A tyrosine just inside the start of the target chain marks one end of this binding site, which runs past helices to the edge of a β-sheet. The target is an SDR family NAD(P)-dependent oxidoreductase from Gammaproteobacteria, or possibly one domain of it.

Target sequence: MKYSEYQPRSDLLKDRIILITGAGDGIGRAAAISYALHGATVVLHGRTLNKLEVIYDEIEGLGAPRPAILPLQLSSASERDYELLFETLSKQFGRLDGILHNAGMLGERMELANYSPGVWDDVMAVNLRAPFVLTQALLPLLEK

Starting minibinder: MFKEKEVEVDDDFDEAEFRNDDGSAFAMARLPGGVWLLLRDPGDEEFKEFARLSLKNFEEFEES

Computed backbone of the complex, before any changes:
Amino acid sequence: MKYSEYQPRSDLLKDRIILITGAGDGIGRAAAISYALHGATVVLHGRTLNKLEVIYDEIEGLGAPRPAILPLQLSSASERDYELLFETLSKQFGRLDGILHNAGMLGERMELANYSPGVWDDVMAVNLRAPFVLTQALLPLLEK
Amino acid sequence: MFKEKEVEVDDDFDEAEFRNDDGSAFAMARLPGGVWLLLRDPGDEEFKEFARLSLKNFEEFEES
């Protein structure tokens, strides 16, 4: 492993508030736990509340800073959903230090002639549009 | 006003830095798998360390 010997200081992200999209499983879950163990307050985003609650309990059980949970389905998120997300983070924290845009949608593996345009549109909404729109919506917190 | 400065800092990821009119900055990097990392006002090595930690997490997850 290229990074197997890499060991940053345990307080690398102390006092940082980091949003992780797609934190409910996989790489997003692993990152959320790792950032918390390095001092971050993590904001757990994902579409499945139960998965986020499990990770919330895991992080608290490790003695890391208490996380927050933000359930939201990015493929169908409206401008109002992003406004509400901003309002929630603003009220609870008043700032935001970082974002891991991890939420992703794999779509379908099939020949171009058979690929569903609707599935393609959902993949682009999650993988491309959401990182841009989310950063734009949260910019006032990132500038503080 | 939002201004982009492009800075290539490491051969493991592409990084860009953005400076606001008030002197604050953001660092952003594209990581493998279409993942993006962003950090506000990083210290001199903080973003590099944050990105390397993130890459370590990805490697360990893939090896598990």

Every structure and outcome here is a computed prediction, untested by experiment.

The binder's fourth strand pairs with the target's strand around Ile99 and His101, while its helix lies across the target's Tyr3, Tyr6, Ile27 and Tyr35. Each step changes binder residues in the best design so far, initially the starting one.

Is Arg40→His + Leu53→His predicted to bind more tightly than the start? No, far more weakly. Arg40 forms a salt bridge with the target's Asp97, and Leu53 rests against its Leu12, Tyr35 and His38. The histidines may suit neither role, but the variant has no reliable placement to inspect.

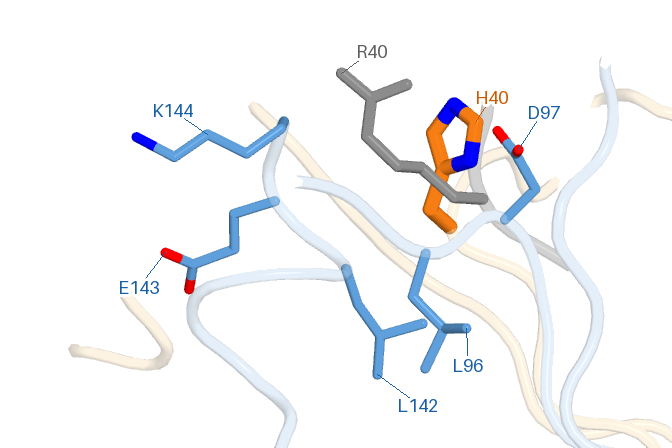
Arg40→His near the target's Asp97 and Leu142, with the old side chain gray, the new one orange and target residues blue. In every panel, a dashed line is a polar contact in that particular model; only those that persist from model to model count as bonds in the text.

Is Asp41→Glu + Arg52→Phe an improvement or a regression? A large predicted regression. Asp41's backbone hydrogen-bonds to the target's Arg16, and Arg52 lies against its Tyr3 and Tyr6. No dependable complex emerges, leaving the cause open.

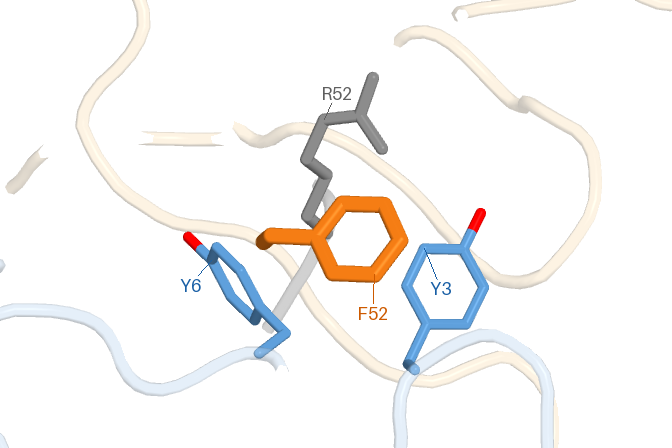
Arg52→Phe, laid onto the earlier pose, beside the target's Tyr3 and Tyr6.

Does Leu38→Phe + Lys56→Gly retain less affinity? Yes, far less in the prediction, with no settled pose. Leu38 pairs with the target's Ile99, and Lys56 hydrogen-bonds to the backbone of its Tyr3, Ser4 and Tyr6. Glycine removes that side chain and may also loosen the helix.

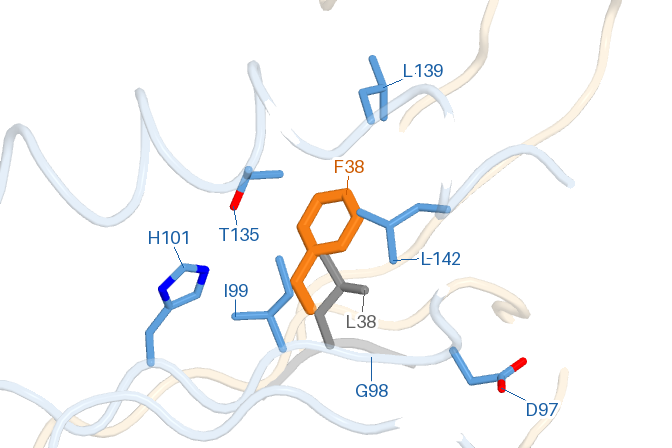
Leu38→Phe near the target's Ile99 and Leu142.

Does Trp36→Tyr + Asp41→Glu bind more tightly? No, modelled binding is much weaker, and the placement uncertain. Trp36 pairs with and leans on the target's His101. Glu41 has now appeared in two poor variants, though never alone.

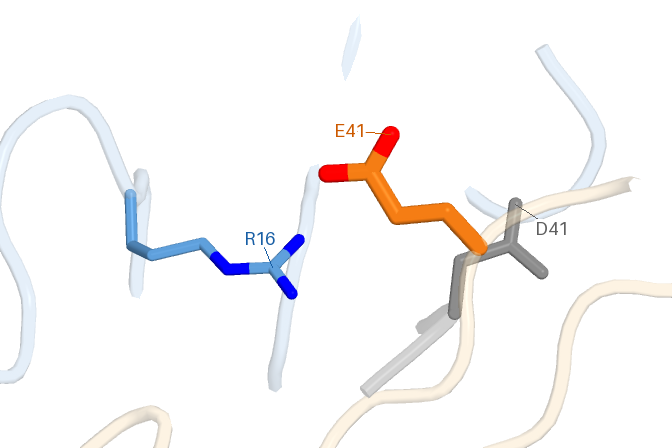
Asp41→Glu, laid onto the earlier pose, beside the target's Arg16.

Is Ser24→Tyr + Leu53→His a gain or a loss? A large computed loss. Tyr24 rests on the target's Glu143, which serine only grazed, but His53 trades the target's Leu12, Tyr35 and His38 for Tyr6, and the binder shifts. A polar ring probably fits leucine's largely hydrophobic seat poorly.

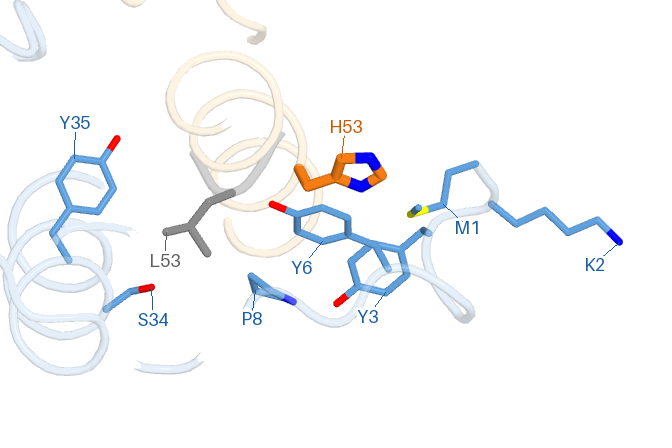
Leu53→His near the target's Tyr6 and Tyr35.

Does Arg40→Phe + Glu46→Gly + Phe58→Tyr hold less affinity? Yes, less is predicted. Phe40 keeps the backbone bonds and Tyr58 still meets the target's Ile27. The salt bridges from position 40 to the target's Asp97 and from 46 to its Arg16 vanish, plausibly explaining the decline.

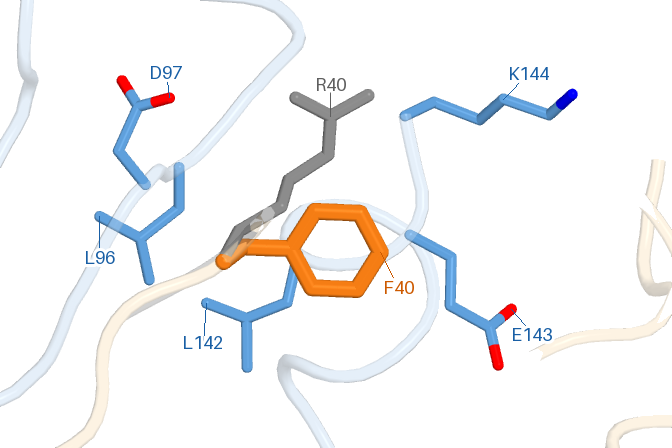
Arg40→Phe near the target's Asp97, Leu142 and Glu143.

Does Val35→Ile + Phe61→Glu tighten binding? No, predicted binding is essentially unchanged. Ile35 keeps the target's Leu100 and Asn102 and adds Ile27. Glu61 touches the target's Gly26 and Ile27 as phenylalanine did, suggesting that a ring is dispensable there.

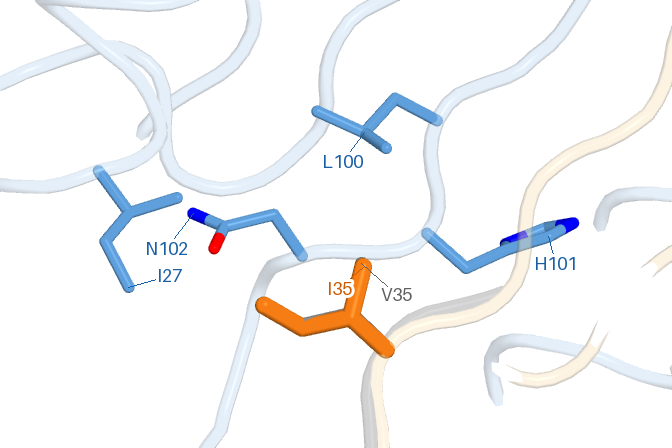
Val35→Ile near the target's Ile27, Leu100 and Asn102.

Is Leu38→Tyr + Asn57→Val + Phe61→Glu an advance or a setback? A predicted advance, and all three changes carry forward. Tyr38 preserves pairing with the target's Ile99. Val57 gives up a hydrogen bond to the target's Ser34 and sits against its Ala30 and Ala31, a sensible nonpolar match. Glu61 moves from the target's Gly26 toward Ala30, and the binder's Asp11 gains a salt bridge to the target's Lys2. No single change can claim the credit.

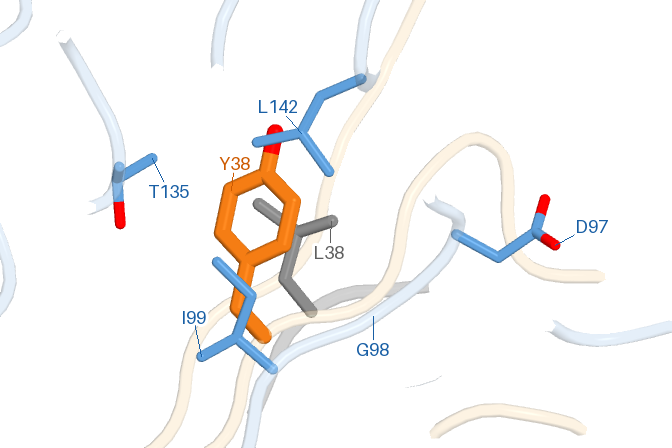
Leu38→Tyr near the target's Ile99, Thr135 and Leu142.

Does Leu31→Met + Tyr38→His + Glu49→Asp retain less affinity than this new best? Yes, the model gives it less. Met31 loses a faint touch on the target's Leu100, and His38 swaps its Leu142 for His101. The shorter Asp49 keeps one hydrogen bond to the target's Tyr6 but loses the backbone bond and packing there, which may contribute.

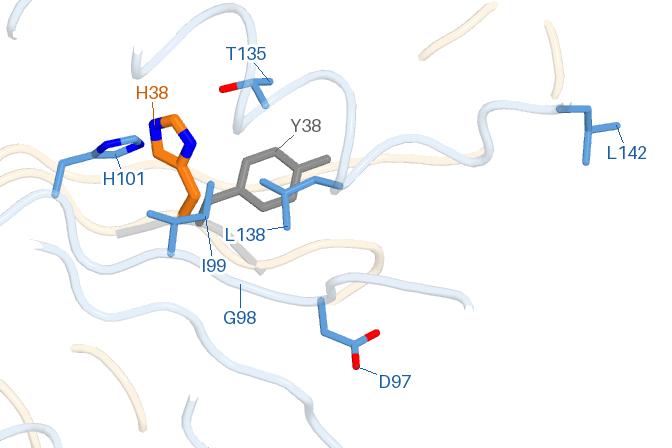
Tyr38→His near the target's Ile99, His101 and Leu142.

Does Asp14→Glu + Arg30→Lys bind more tightly? Yes, it is predicted to, and both changes are kept. Neither old residue steadily touches the target. Glu14 stays clear, Lys30 just brushes the target's Glu108, and Tyr38 now packs against its Ile99. These small differences do not really explain the gain.

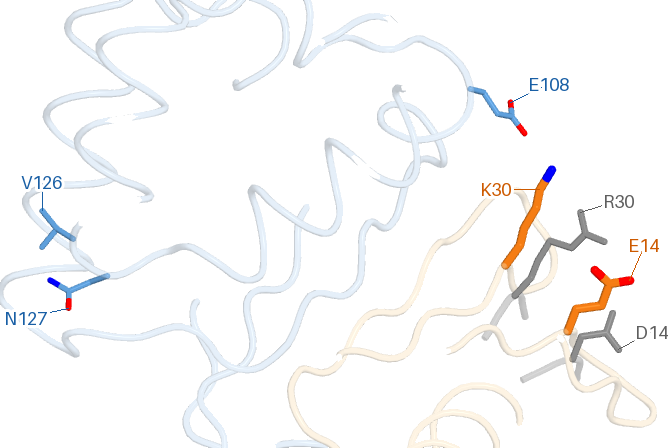
Arg30→Lys and Asp14→Glu, with the target's Glu108, Val126 and Asn127.

Is Leu37→Asn + Glu46→Arg an improvement or a regression? A large predicted regression. Asn37 puts a polar group against the target's Leu100, while Arg46 replaces the salt bridge to its Arg16 with positive charge beside both Arg9 and Arg16. Repulsion may help drive the accompanying shift in pose.

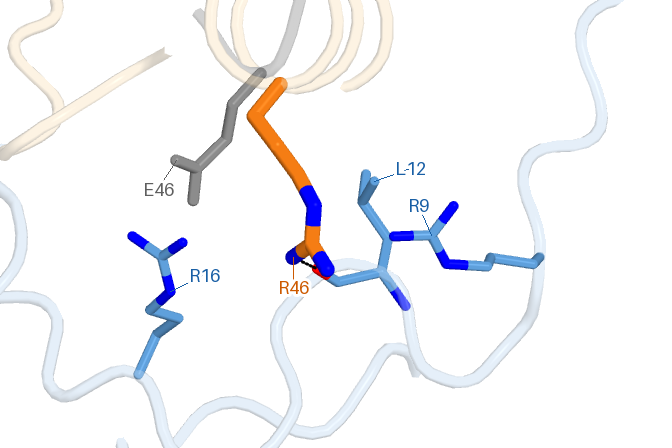
Glu46→Arg near the target's Arg9, Leu12 and Arg16.

Does Met28→Trp + Glu59→Tyr keep less affinity? Yes, computed affinity falls and the binder moves. Position 28 has no steady contact either way. Glu59 lies along the target's first residues, hydrogen-bonding to the backbone of Lys2 and Tyr3; tyrosine keeps only the packing on Tyr3, probably a poorer grip.

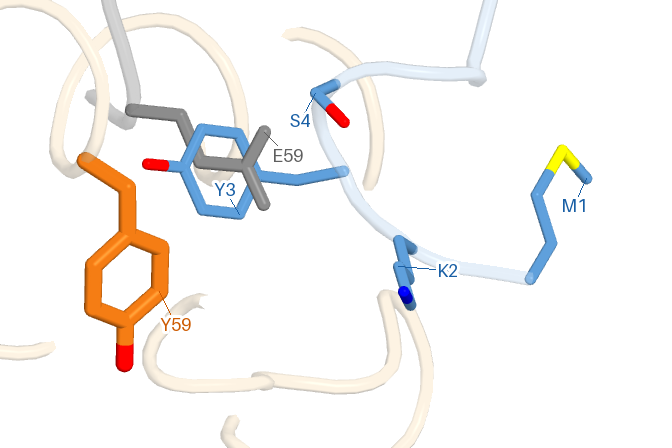
Glu59→Tyr beside the target's Met1, Lys2 and Tyr3.

Does Phe2→Trp + Ser54→Thr strengthen binding? No, the prediction is about level, so neither is kept. Trp2 adds only a glancing touch on the target's Pro117, and Thr54 supplies the same hydroxyl bond to its Tyr35 that serine does.

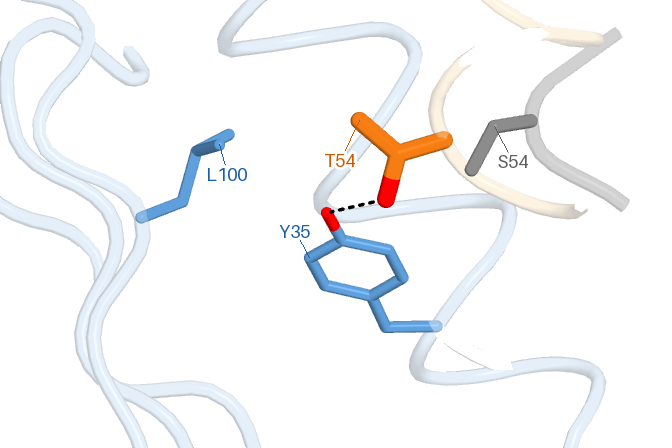
Ser54→Thr near the target's Tyr35 and Leu100.

Is Tyr38→Leu + Arg40→Lys a gain or a loss? A predicted loss, with a shifted pose. Both keep their backbone pairing and now touch the target's Leu142, but Leu38 gives up tyrosine's packing on its Ile99. That may matter, although the lysine could equally be responsible.

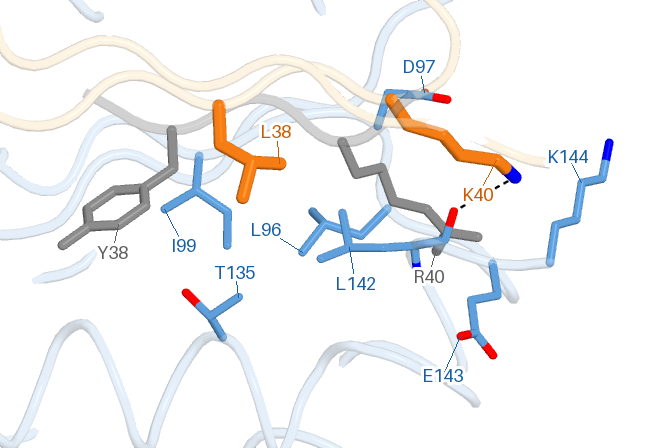
Arg40→Lys and Tyr38→Leu near the target's Asp97, Ile99 and Leu142.

Does Phe2→Ala + Phe58→Ile retain less affinity? No, about the same is predicted, and the best design so far stands. Position 2 stays clear of the target, and Ile58 covers its Ile27 as phenylalanine did, despite a shift in pose. Nonpolar bulk seems sufficient there.

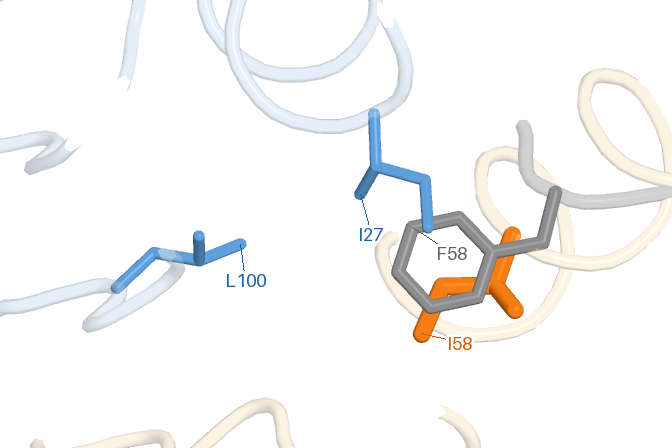
Phe58→Ile near the target's Ile27 and Leu100.

Does Val35→Met + Leu53→Val bind more tightly? No, far more weakly in the model, with no trustworthy pose. Methionine may crowd Val35's place by the target's Leu100 and Asn102, or valine may fall short of its Tyr35 and His38, which Leu53 reaches.

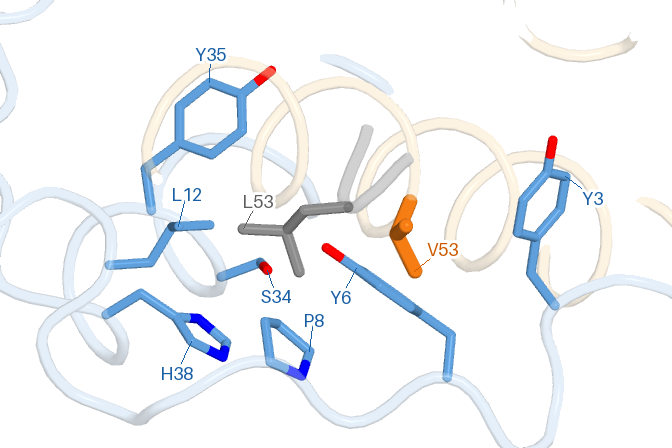
Leu53→Val, laid onto the earlier pose, near the target's Tyr35 and His38.

Is Phe2→Thr + Arg52→Phe an advance or a setback? A predicted setback. Thr2 makes no steady contact, and Phe52 still lies against the target's Tyr3 and Tyr6. However, the binder shifts and its Asp12 loses a salt bridge to the target's Lys2, so the cost may be indirect.

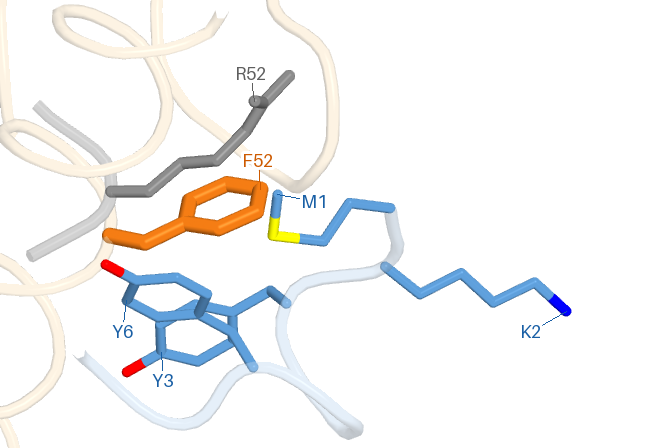
Arg52→Phe beside the target's Tyr3 and Tyr6.

Does Met28→Gln + Leu53→His hold less affinity? Yes, much less is expected, and no convincing pose appears. Met28 has no steady target contact, so suspicion falls again on replacing the leucine beside the target's Tyr35 and His38.

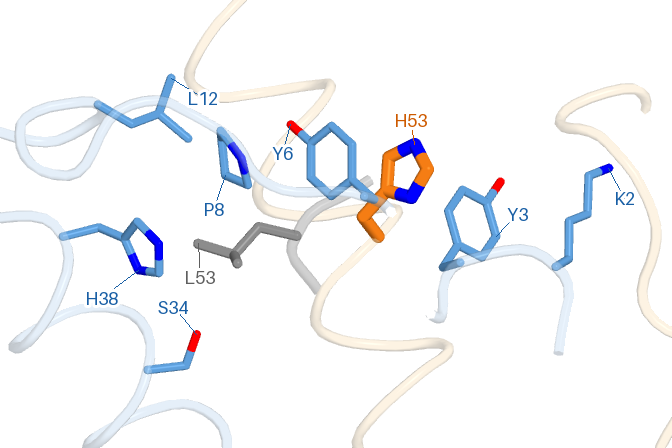
Leu53→His, laid onto the earlier pose, near the target's Tyr6, Leu12 and His38.

Does Leu39→Glu + Glu46→Phe bind more tightly? No, predicted binding is far weaker, without a reliable complex. Leu39 packs against the target's Arg16 and Glu46 pairs with its charge. Exchanging the nonpolar and acidic roles apparently does not preserve that arrangement.

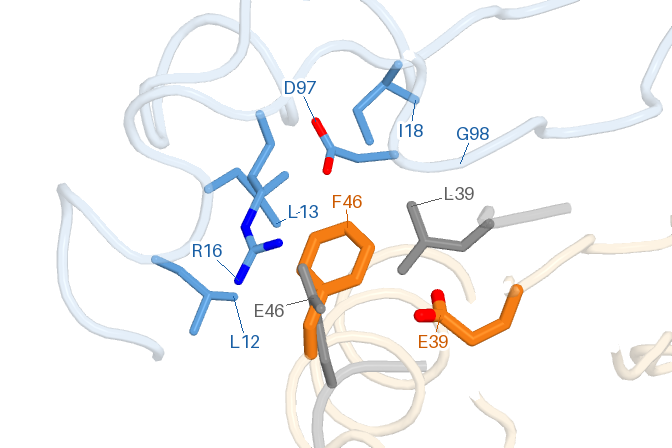
Glu46→Phe and Leu39→Glu around the target's Arg16, Leu13 and Ile18.

The best design overall carries Asp14→Glu + Arg30→Lys + Leu38→Tyr + Asn57→Val + Phe61→Glu. It is predicted to bind better than the start, with a confidently modelled interface.

Final sequence: MFKEKEVEVDDDFEEAEFRNDDGSAFAMAKLPGGVWLYLRDPGDEEFKEFARLSLKVFEEEEES

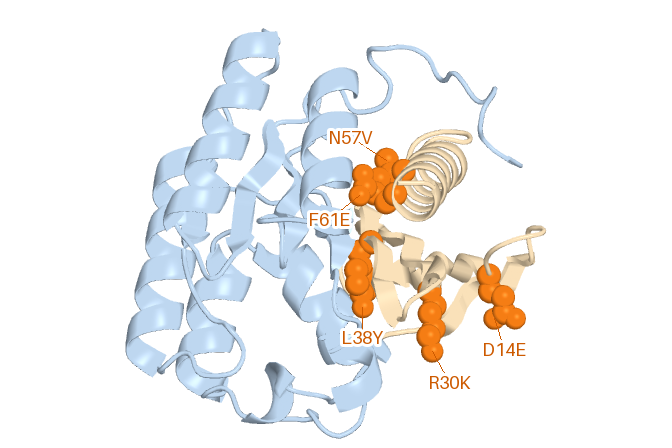
The final complex, target pale blue and binder pale orange, with side chains that differ from the start as orange spheres.

What does this target want, then? Remembering that changes always came in groups, the predictions favor a binder strand whose Gly34, Trp36, Tyr38 and Arg40 pair with the backbone of the target's Gly104, His101, Ile99 and Asp97, with nonpolar side chains at 35 and 37 against its Leu100. Around the target's Arg16, they favor the binder's Leu39, Asp41 and an acid at 46.

Along the binder's helix, they favor Phe50 and Leu53 against the target's Tyr35, a small hydroxyl at 54, valine at 57 over the target's Ala30 and Ala31, and a hydrophobic residue at 58 on its Ile27; position 61 accepts glutamate. The binder's Glu49, Arg52, Lys56 and Glu59 hold the target's N-terminal stretch around Tyr3 and Tyr6, while its Asp11 and Asp12 meet the target's Lys2.

The predictions argue against histidine or valine at binder position 53, removing or reversing the charge at 46, replacing Arg40, lengthening Asp41, and trading the long polar side chains along the target's N-terminus for rings or shorter residues.